Redesigning a minibinder against a SAVED domain-containing protein

The target was a SAVED domain-containing protein from Actinomadura.

Target sequence: MSRAALAVDLQGREETFTGPVRAACRAAGIGSLLHIRRAADGRLPENTATFTAAVDQICRAWLDARLPEPARTGHHALFLSGPTAIALALGARLANVQPDRWTIYNYDGASSTYEPFPRSRQL

Starting binder sequence: MLEKKIENPDDEEDILALLEKALKDKKKGKNEQHKIFILGQLFGKLEKLAEKGNKKEAKKFLKELAKAFDDDPSIRRIIRIIKKLVKKKLKK

Structure prediction before any mutation:
Amino acid sequence: MSRAALAVDLQGREETFTGPVRAACRAAGIGSLLHIRRAADGRLPENTATFTAAVDQICRAWLDARLPEPARTGHHALFLSGPTAIALALGARLANVQPDRWTIYNYDGASSTYEPFPRSRQL
Amino acid sequence: MLEKKIENPDDEEDILALLEKALKDKKKGKNEQHKIFILGQLFGKLEKLAEKGNKKEAKKFLKELAKAFDDDPSIRRIIRIIKKLVKKKLKK
Repeated sequence: MSRAALAVDLQGREETFTGPVRAACRAAGIGSLLHIRRAADGRLPENTATFTAAVDQICRAWLDARLPEPARTGHHALFLSGPTAIALALGARLANVQPDRWTIYNYDGASSTYEPFPRSRQL
Repeated sequence: MLEKKIENPDDEEDILALLEKALKDKKKGKNEQHKIFILGQLFGKLEKLAEKGNKKEAKKFLKELAKAFDDDPSIRRIIRIIKKLVKKKLKK
């Protein structure tokens, strides 16, 4: 099945982020990738208002994306380079809109690769 | 681009700030974004229950969530914060 991924880089990692993301997508057969990056240089200021605004913009961009029909209804992958609190907020927001459809990938610094959390439905 | 703007909404969303503070301490233990993402999913479900006024179900689910992560001190601390926030919403 064609699948879609949401890749969010809030730390300005550029190819250090997108390279491993694309490799993971190829390995998993993910054919659609929405890449969101921070336009401003540097890291997000670490406060509630900034994190909330970022999460809102990420969710809006994802929901407004014009994914192909199979990718829109399939299981999605999340890659995140950013504050861990953003992962929490995205979990809350994306699960309410698209329950049981998300697998987050975990970055392994030793191998410089993204690994899927084994089963998104093990809750 | 996501750049359009990052603004300061005036809101009672102190949960992210509190959780980020608690999560910074997670460096000492093995902390994995996948667990935090799953906690987020469960917190969203709790918010829906509290929003609909299902106080009994929300408290029951929170207890079960706390038991599921009882062995992880950093996660347990995050669940305590979530518990306080859910209780505040249930009182309104």

Every structure and outcome described here was predicted by computation, and none was measured.

Step 1. The binder received two replacements, K24Q in helix 1 and Q41F in helix 2. The parent, meaning the best design so far, was the starting binder, which had no reliable placement on the target and so no assignable contacts. The variant ranked lower. Removing a positive charge and adding an aromatic ring left the placement uncertain, and both replacements were dropped.

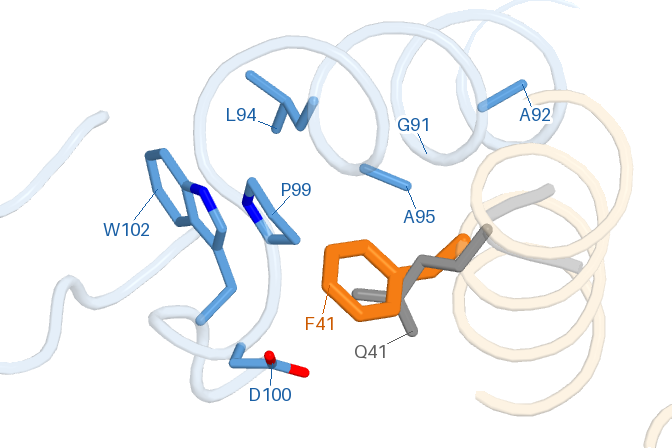
Q41F is shown with target residues G91, A95 and W102, with the old side chain gray, the new one orange and the target's residues blue. Only one of the repeated predictions is pictured each time, with dashes for its possible hydrogen bonds; some don't hold up in repeat predictions, and the text doesn't count them.

Step 2. K45E reversed a charge in helix 2, at a lysine with no known partner. Computed binding went down. With neither design convincingly docked, no contact could explain the decline, and K45 stayed.

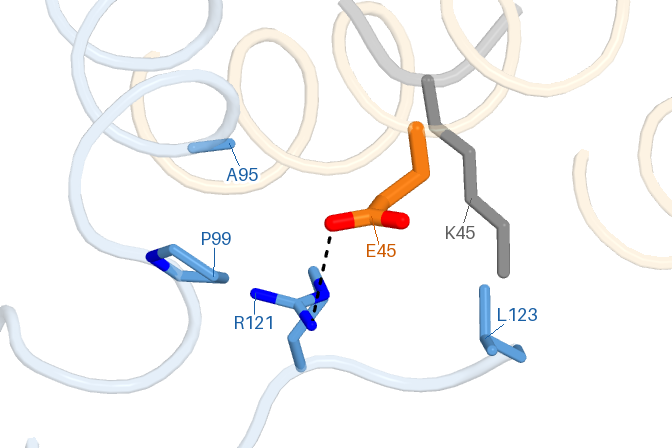
K45E is shown with target residues A95, R121 and L123.

Step 3. M1I changed the binder's first residue, and H34R put a long, positive side chain in helix 2. Neither old residue had defined contacts. The variant was predicted to bind worse. It too lacked a dependable position and was set aside.

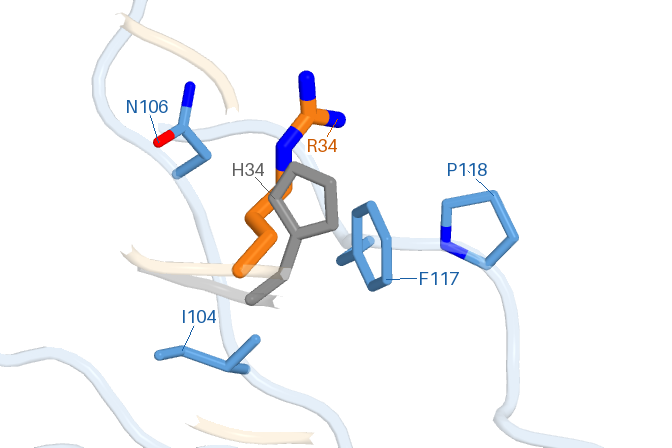
H34R is shown with target residues I104, N106 and F117.

Step 4. E20D shortened an acidic side chain in helix 1, again with no established partner. The design ranked below the parent and remained unplaced. Aspartate favors helices less than glutamate does, which may have contributed.

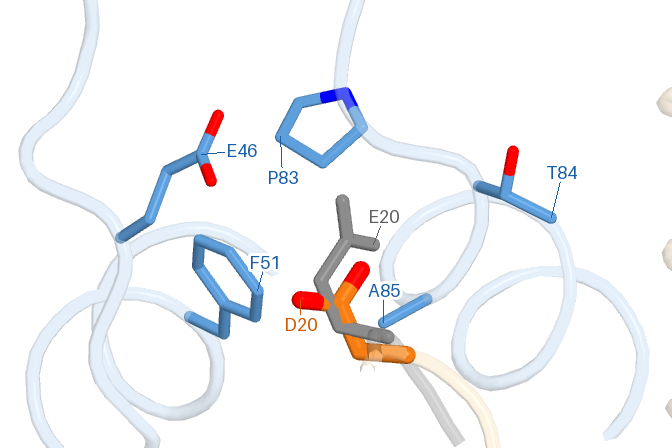
E20D is shown with target residues E46, F51 and A85.

Step 5. M1Q at the chain's start accompanied G40Y and F43A, which added one ring to helix 2 and removed another. None of the old residues had assignable contacts. Predicted binding weakened. No trustworthy complex emerged to show why, and the parent was kept.

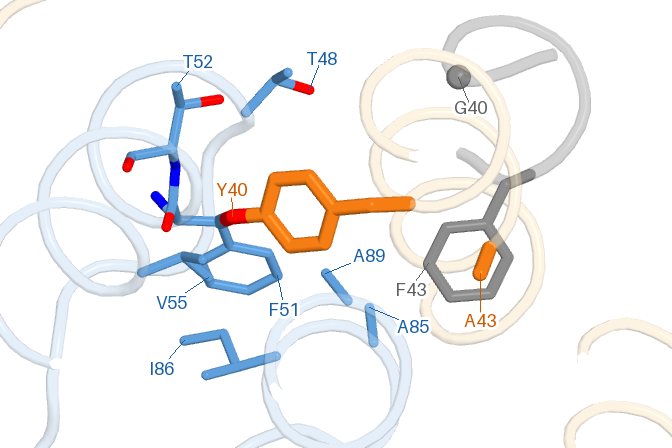
G40Y and F43A are shown with target residues F51, A85 and A89, with the old binder superimposed on the new pose.

Step 6. L2K added a charge near the binder's start, and G44L added bulk to helix 2, both at positions without known partners. Computed binding fell. The placement was still unresolved, and neither replacement was retained.

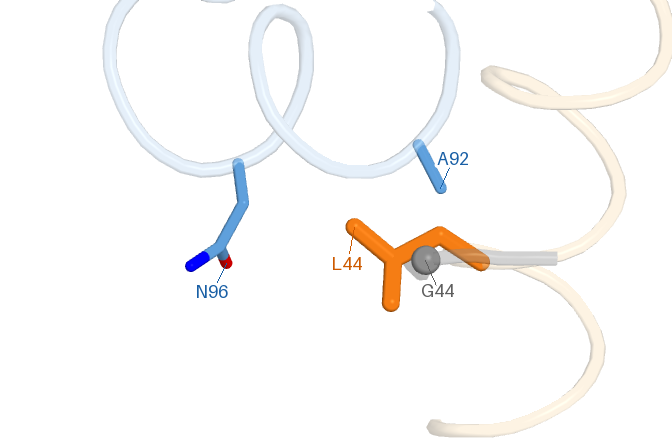
G44L is shown with target residues A92 and N96.

Step 7. In helix 2, F37Y added a hydroxyl to a ring and Q41A trimmed a polar side chain. What the old residues touched was unknown. This variant was predicted to bind more weakly. It offered no credible contacts to interpret and was discarded.

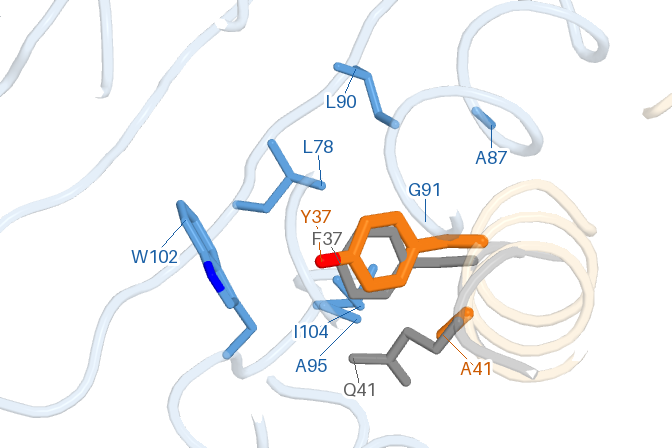
F37Y and Q41A are shown with target residues L78, G91, A95 and W102.

Step 8. H34P and L42Y in helix 2 came with I75V in helix 4. As before, the old residues had no defined contacts. The modelled interface improved greatly, and this design became the parent. The binder now had a well-defined position: P34 rested against the target's I104, N106 and F117, Y42 lay against the target's L123, and V75 made no consistent contact. Proline is often tolerated in a helix's first turn, and its compact ring may have suited this largely nonpolar patch. Tyrosine offered a broad face to the target's leucine. Because the replacements came together, none could be credited alone.

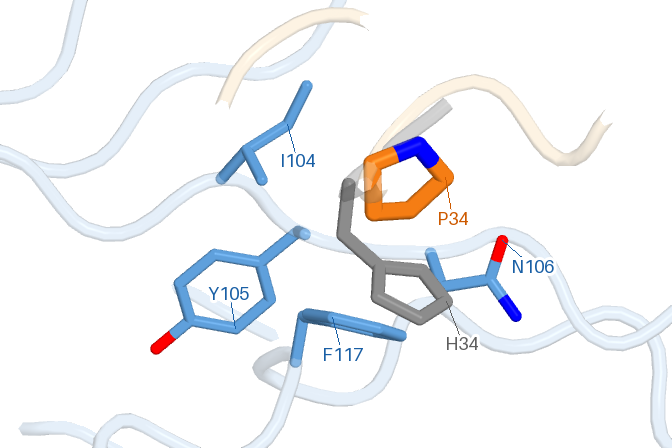
H34P is shown with target residues I104, N106 and F117.

Step 9. E13Q and L16I in helix 1 were combined with Q33E in helix 2. E13 had grazed the target's T48, and L16 had touched its A89. Q33 had packed against the target's L80 and A87 and hydrogen-bonded to the backbone of G82. Computed binding was essentially unchanged, so the parent stayed. The variant adopted a different pose, with no persistent contact from Q13 or I16, while E33 kept L80 and the hydrogen bond. The lost contacts may have been dispensable, though the new pose could have masked their value.

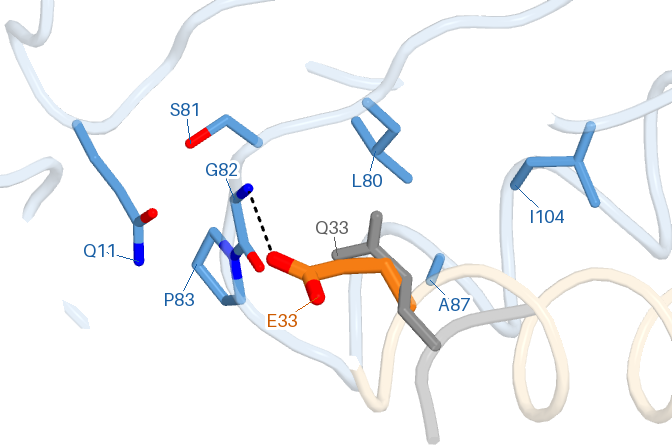
Q33E is shown with target residues L80, G82 and A87.

Step 10. L16Y, A17M and L19Q all altered helix 1. On the target, L16 had touched A89, A17 had brushed T48, and L19 had leaned on L88. The modelled interface deteriorated, and the variant was dropped. The pose shifted, and none of the new residues held a contact. Replacing a leucine-to-leucine contact with polar glutamine was a plausible cost, as was the extra bulk at 16 and 17.

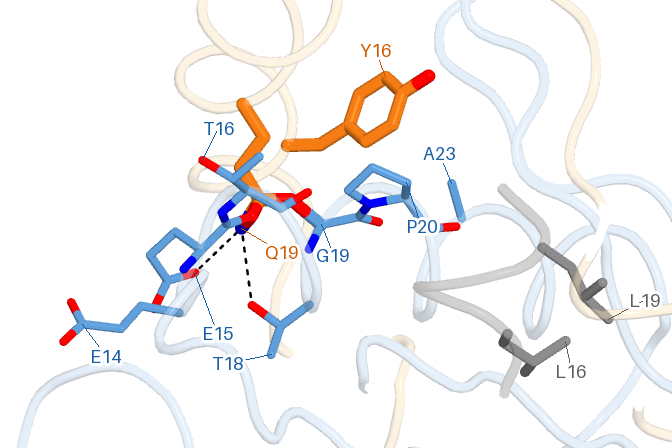
L19Q and L16Y are shown with target residues E15, T16, T18 and P20, with the old binder superimposed on the new pose.

Step 11. L16T, Q33V and P34I each introduced a side chain branched close to the backbone. L16 had met the target's A89, Q33 its L80, G82 and A87, and P34 its I104, N106 and F117. Computed binding dropped sharply, and the parent was kept. The binder no longer docked reliably. Losing proline's particular shape was one possible cause, but the other two replacements could not be excluded.

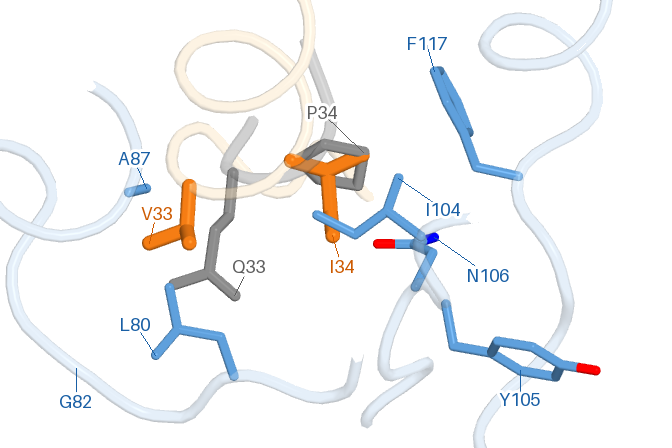
Q33V and P34I are shown with target residues L80, A87, I104 and F117.

Step 12. E20L in helix 1 and Q33I in helix 2 made two polar positions hydrophobic. E20 had packed against the target's F51 and A85, close to the like charge of its E46. Q33 had contacted the target's L80, A87 and G82 backbone. The variant was predicted to bind more tightly and became the parent. L20 kept A85, while I33 gave up the hydrogen bond and nestled among L80, T84 and A87. The binder's I36 also reached the target's A87. Relief of charge repulsion and added nonpolar packing probably helped, in unknown proportions.

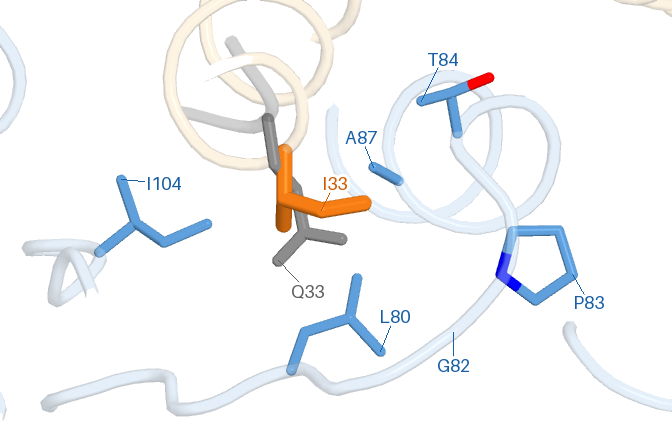
Q33I is shown with target residues L80, G82, T84 and A87.

Step 13. L19Y enlarged a helix 1 residue that touched the target's L88. F37R replaced a helix 2 ring surrounded by the target's L78, L90, G91, L94, W102 and I104. The design ranked far lower and was discarded. Its placement became uncertain. The ring had occupied a hydrophobic pocket between a target helix and the neighboring strands, where arginine's charge would be costly to bury. That was the likelier explanation, although L19Y may have contributed.

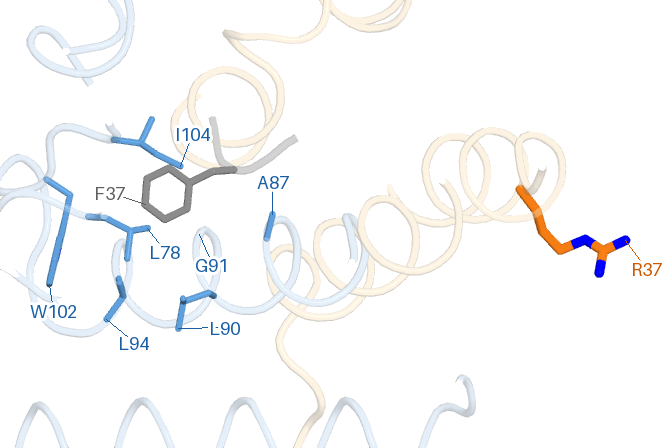
F37R is shown with target residues L78, L90, L94, W102 and I104, with the variant superimposed on the parent's pose.

Step 14. I33W and L39I both changed helix 2. I33 had sat against the target's L80, T84 and A87, while L39 had only skimmed its L88. Predicted binding held about level, and the parent remained. In a shifted pose, W33 reached the target's L78, F79, L80, A87 and I104 and hydrogen-bonded to the L80 backbone. I39 still skimmed L88, and the binder's D71 formed a salt bridge with the target's R119. The site apparently had room for a large ring, but the extra contacts brought no net gain.

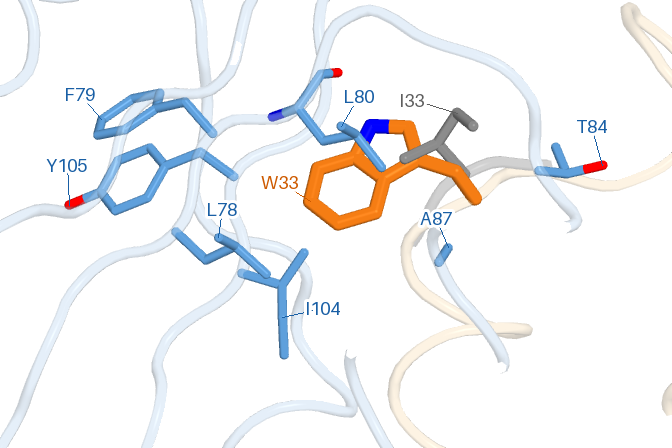
I33W is shown with target residues L78, F79, L80, A87 and I104.

Step 15. G40A and Y42L were made in helix 2. The backbone of G40 had hydrogen-bonded to that of the target's A92, and Y42 had rested on the target's L123. The modelled interface deteriorated severely, so both were rejected. No reliable pose survived. Glycine lets helices approach closely, and even a methyl group might have pushed them apart. Y42L also undid a replacement from step 8, so either change could have been responsible.

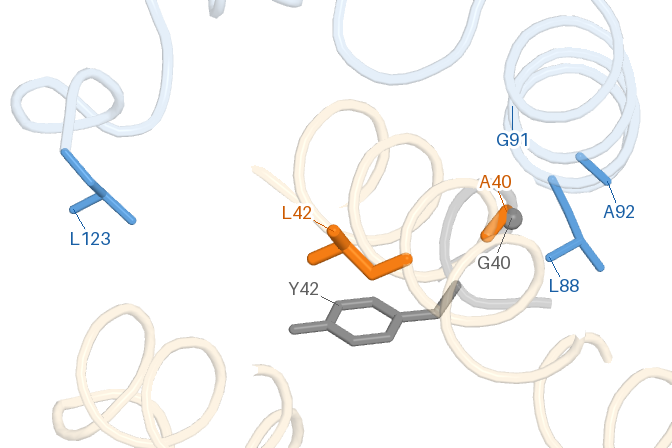
G40A and Y42L are shown with target residues G91, A92 and L123.

Step 16. L23F in helix 1 and L39F in helix 2 exchanged leucines for rings. L23 had packed against the target's T84, A85 and L88, with L39 just reaching L88. The variant was predicted to bind much worse and was dropped. F23 kept A85 and L88 but lost T84, F39 pressed on L88, and the binder's K24 lost its hydrogen bond to the backbone of the target's E46. Two rings may have been too bulky for this face of the target helix.

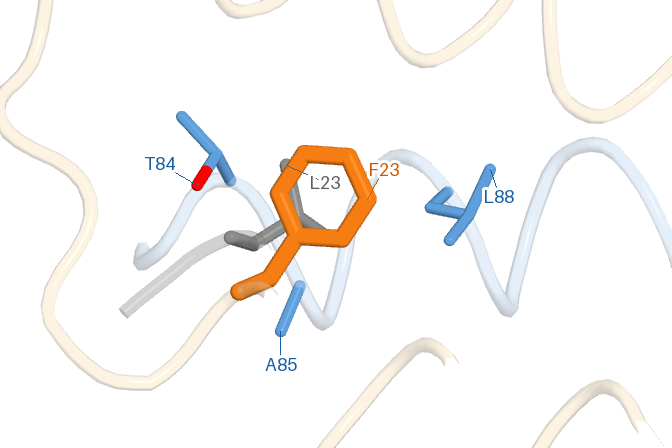
L23F is shown with target residues T84, A85 and L88.

Step 17. K35R exchanged one positive side chain for another in helix 2, where lysine had lain against the target's F117. Computed binding went up, making this the parent. R35 kept the F117 contact. The binder's K24 traded its backbone hydrogen bond for a salt bridge with the target's E46, L20 moved from the target's A85 to N47, and L39 settled against the target's L88. The gain belonged to this single replacement, perhaps because arginine's flat, charged tip suits an aromatic ring, or because of the small adjustments elsewhere.

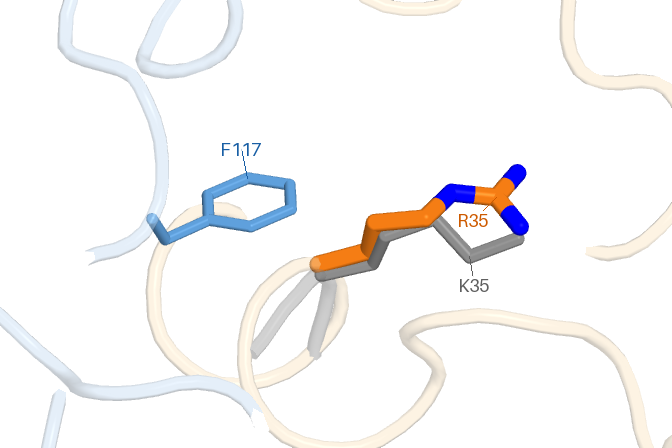
K35R is shown with target residue F117.

Step 18. L39F was paired with K48E, both in helix 2. L39 had packed against the target's L88, and K48 had lightly touched its N96. The design ranked far below the parent and was not kept. F39 still met L88, but E48 had no lasting contact. The binder's K24 lost its salt bridge, L23 lost the target's A85, and L20 slid from the target's N47 back to A85. As in step 16, a ring at 39 may have displaced helix 1, though L39F was never tested alone.

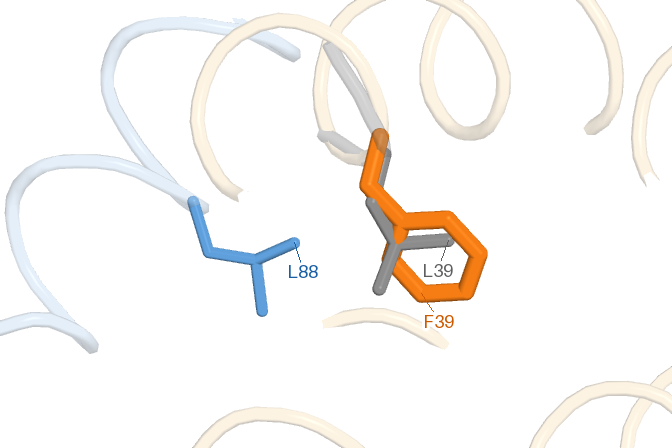
L39F is shown with target residue L88.

The best design came from step 17 and carried E20L, Q33I, H34P, K35R, L42Y and I75V. It ranked far above the start, with a confidently predicted interface.

Final binder sequence: MLEKKIENPDDEEDILALLLKALKDKKKGKNEIPRIFILGQYFGKLEKLAEKGNKKEAKKFLKELAKAFDDDPSVRRIIRIIKKLVKKKLKK

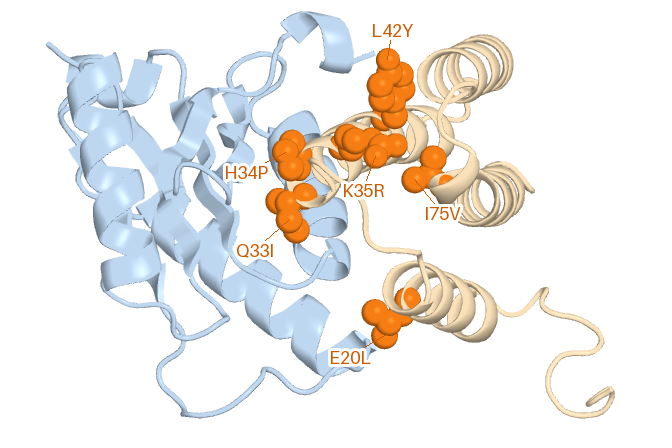
The final complex is shown with the target pale blue, the binder pale orange and the side chains that differ from the start as orange spheres.

The predictions favored a mainly hydrophobic interface carried by binder helix 2. F37 filled the target pocket lined by L78, L90, L94, W102 and I104, while I33 and I36 covered the target's T84 and A87. Position 33 tolerated several sizes of side chain. Compact P34 and R35 lay against the target's F117, with the binder's N31 hydrogen-bonding to the target's N106 nearby. Farther along, G40 allowed a close approach to the target's A92, and aromatic Y42 met its L123.

Around the target's A85, L88 and F51, the models favored leucines at binder positions 19, 20, 23 and 39. At the edges, the binder's K24 and D71 paired with the target's E46 and R121. The predictions argued against a charge at 37, an acid at 20, rings at 23 and 39, any side chain at 40, and giving up P34 or Y42. Most of these cautions came from combined replacements, so each remained an inference.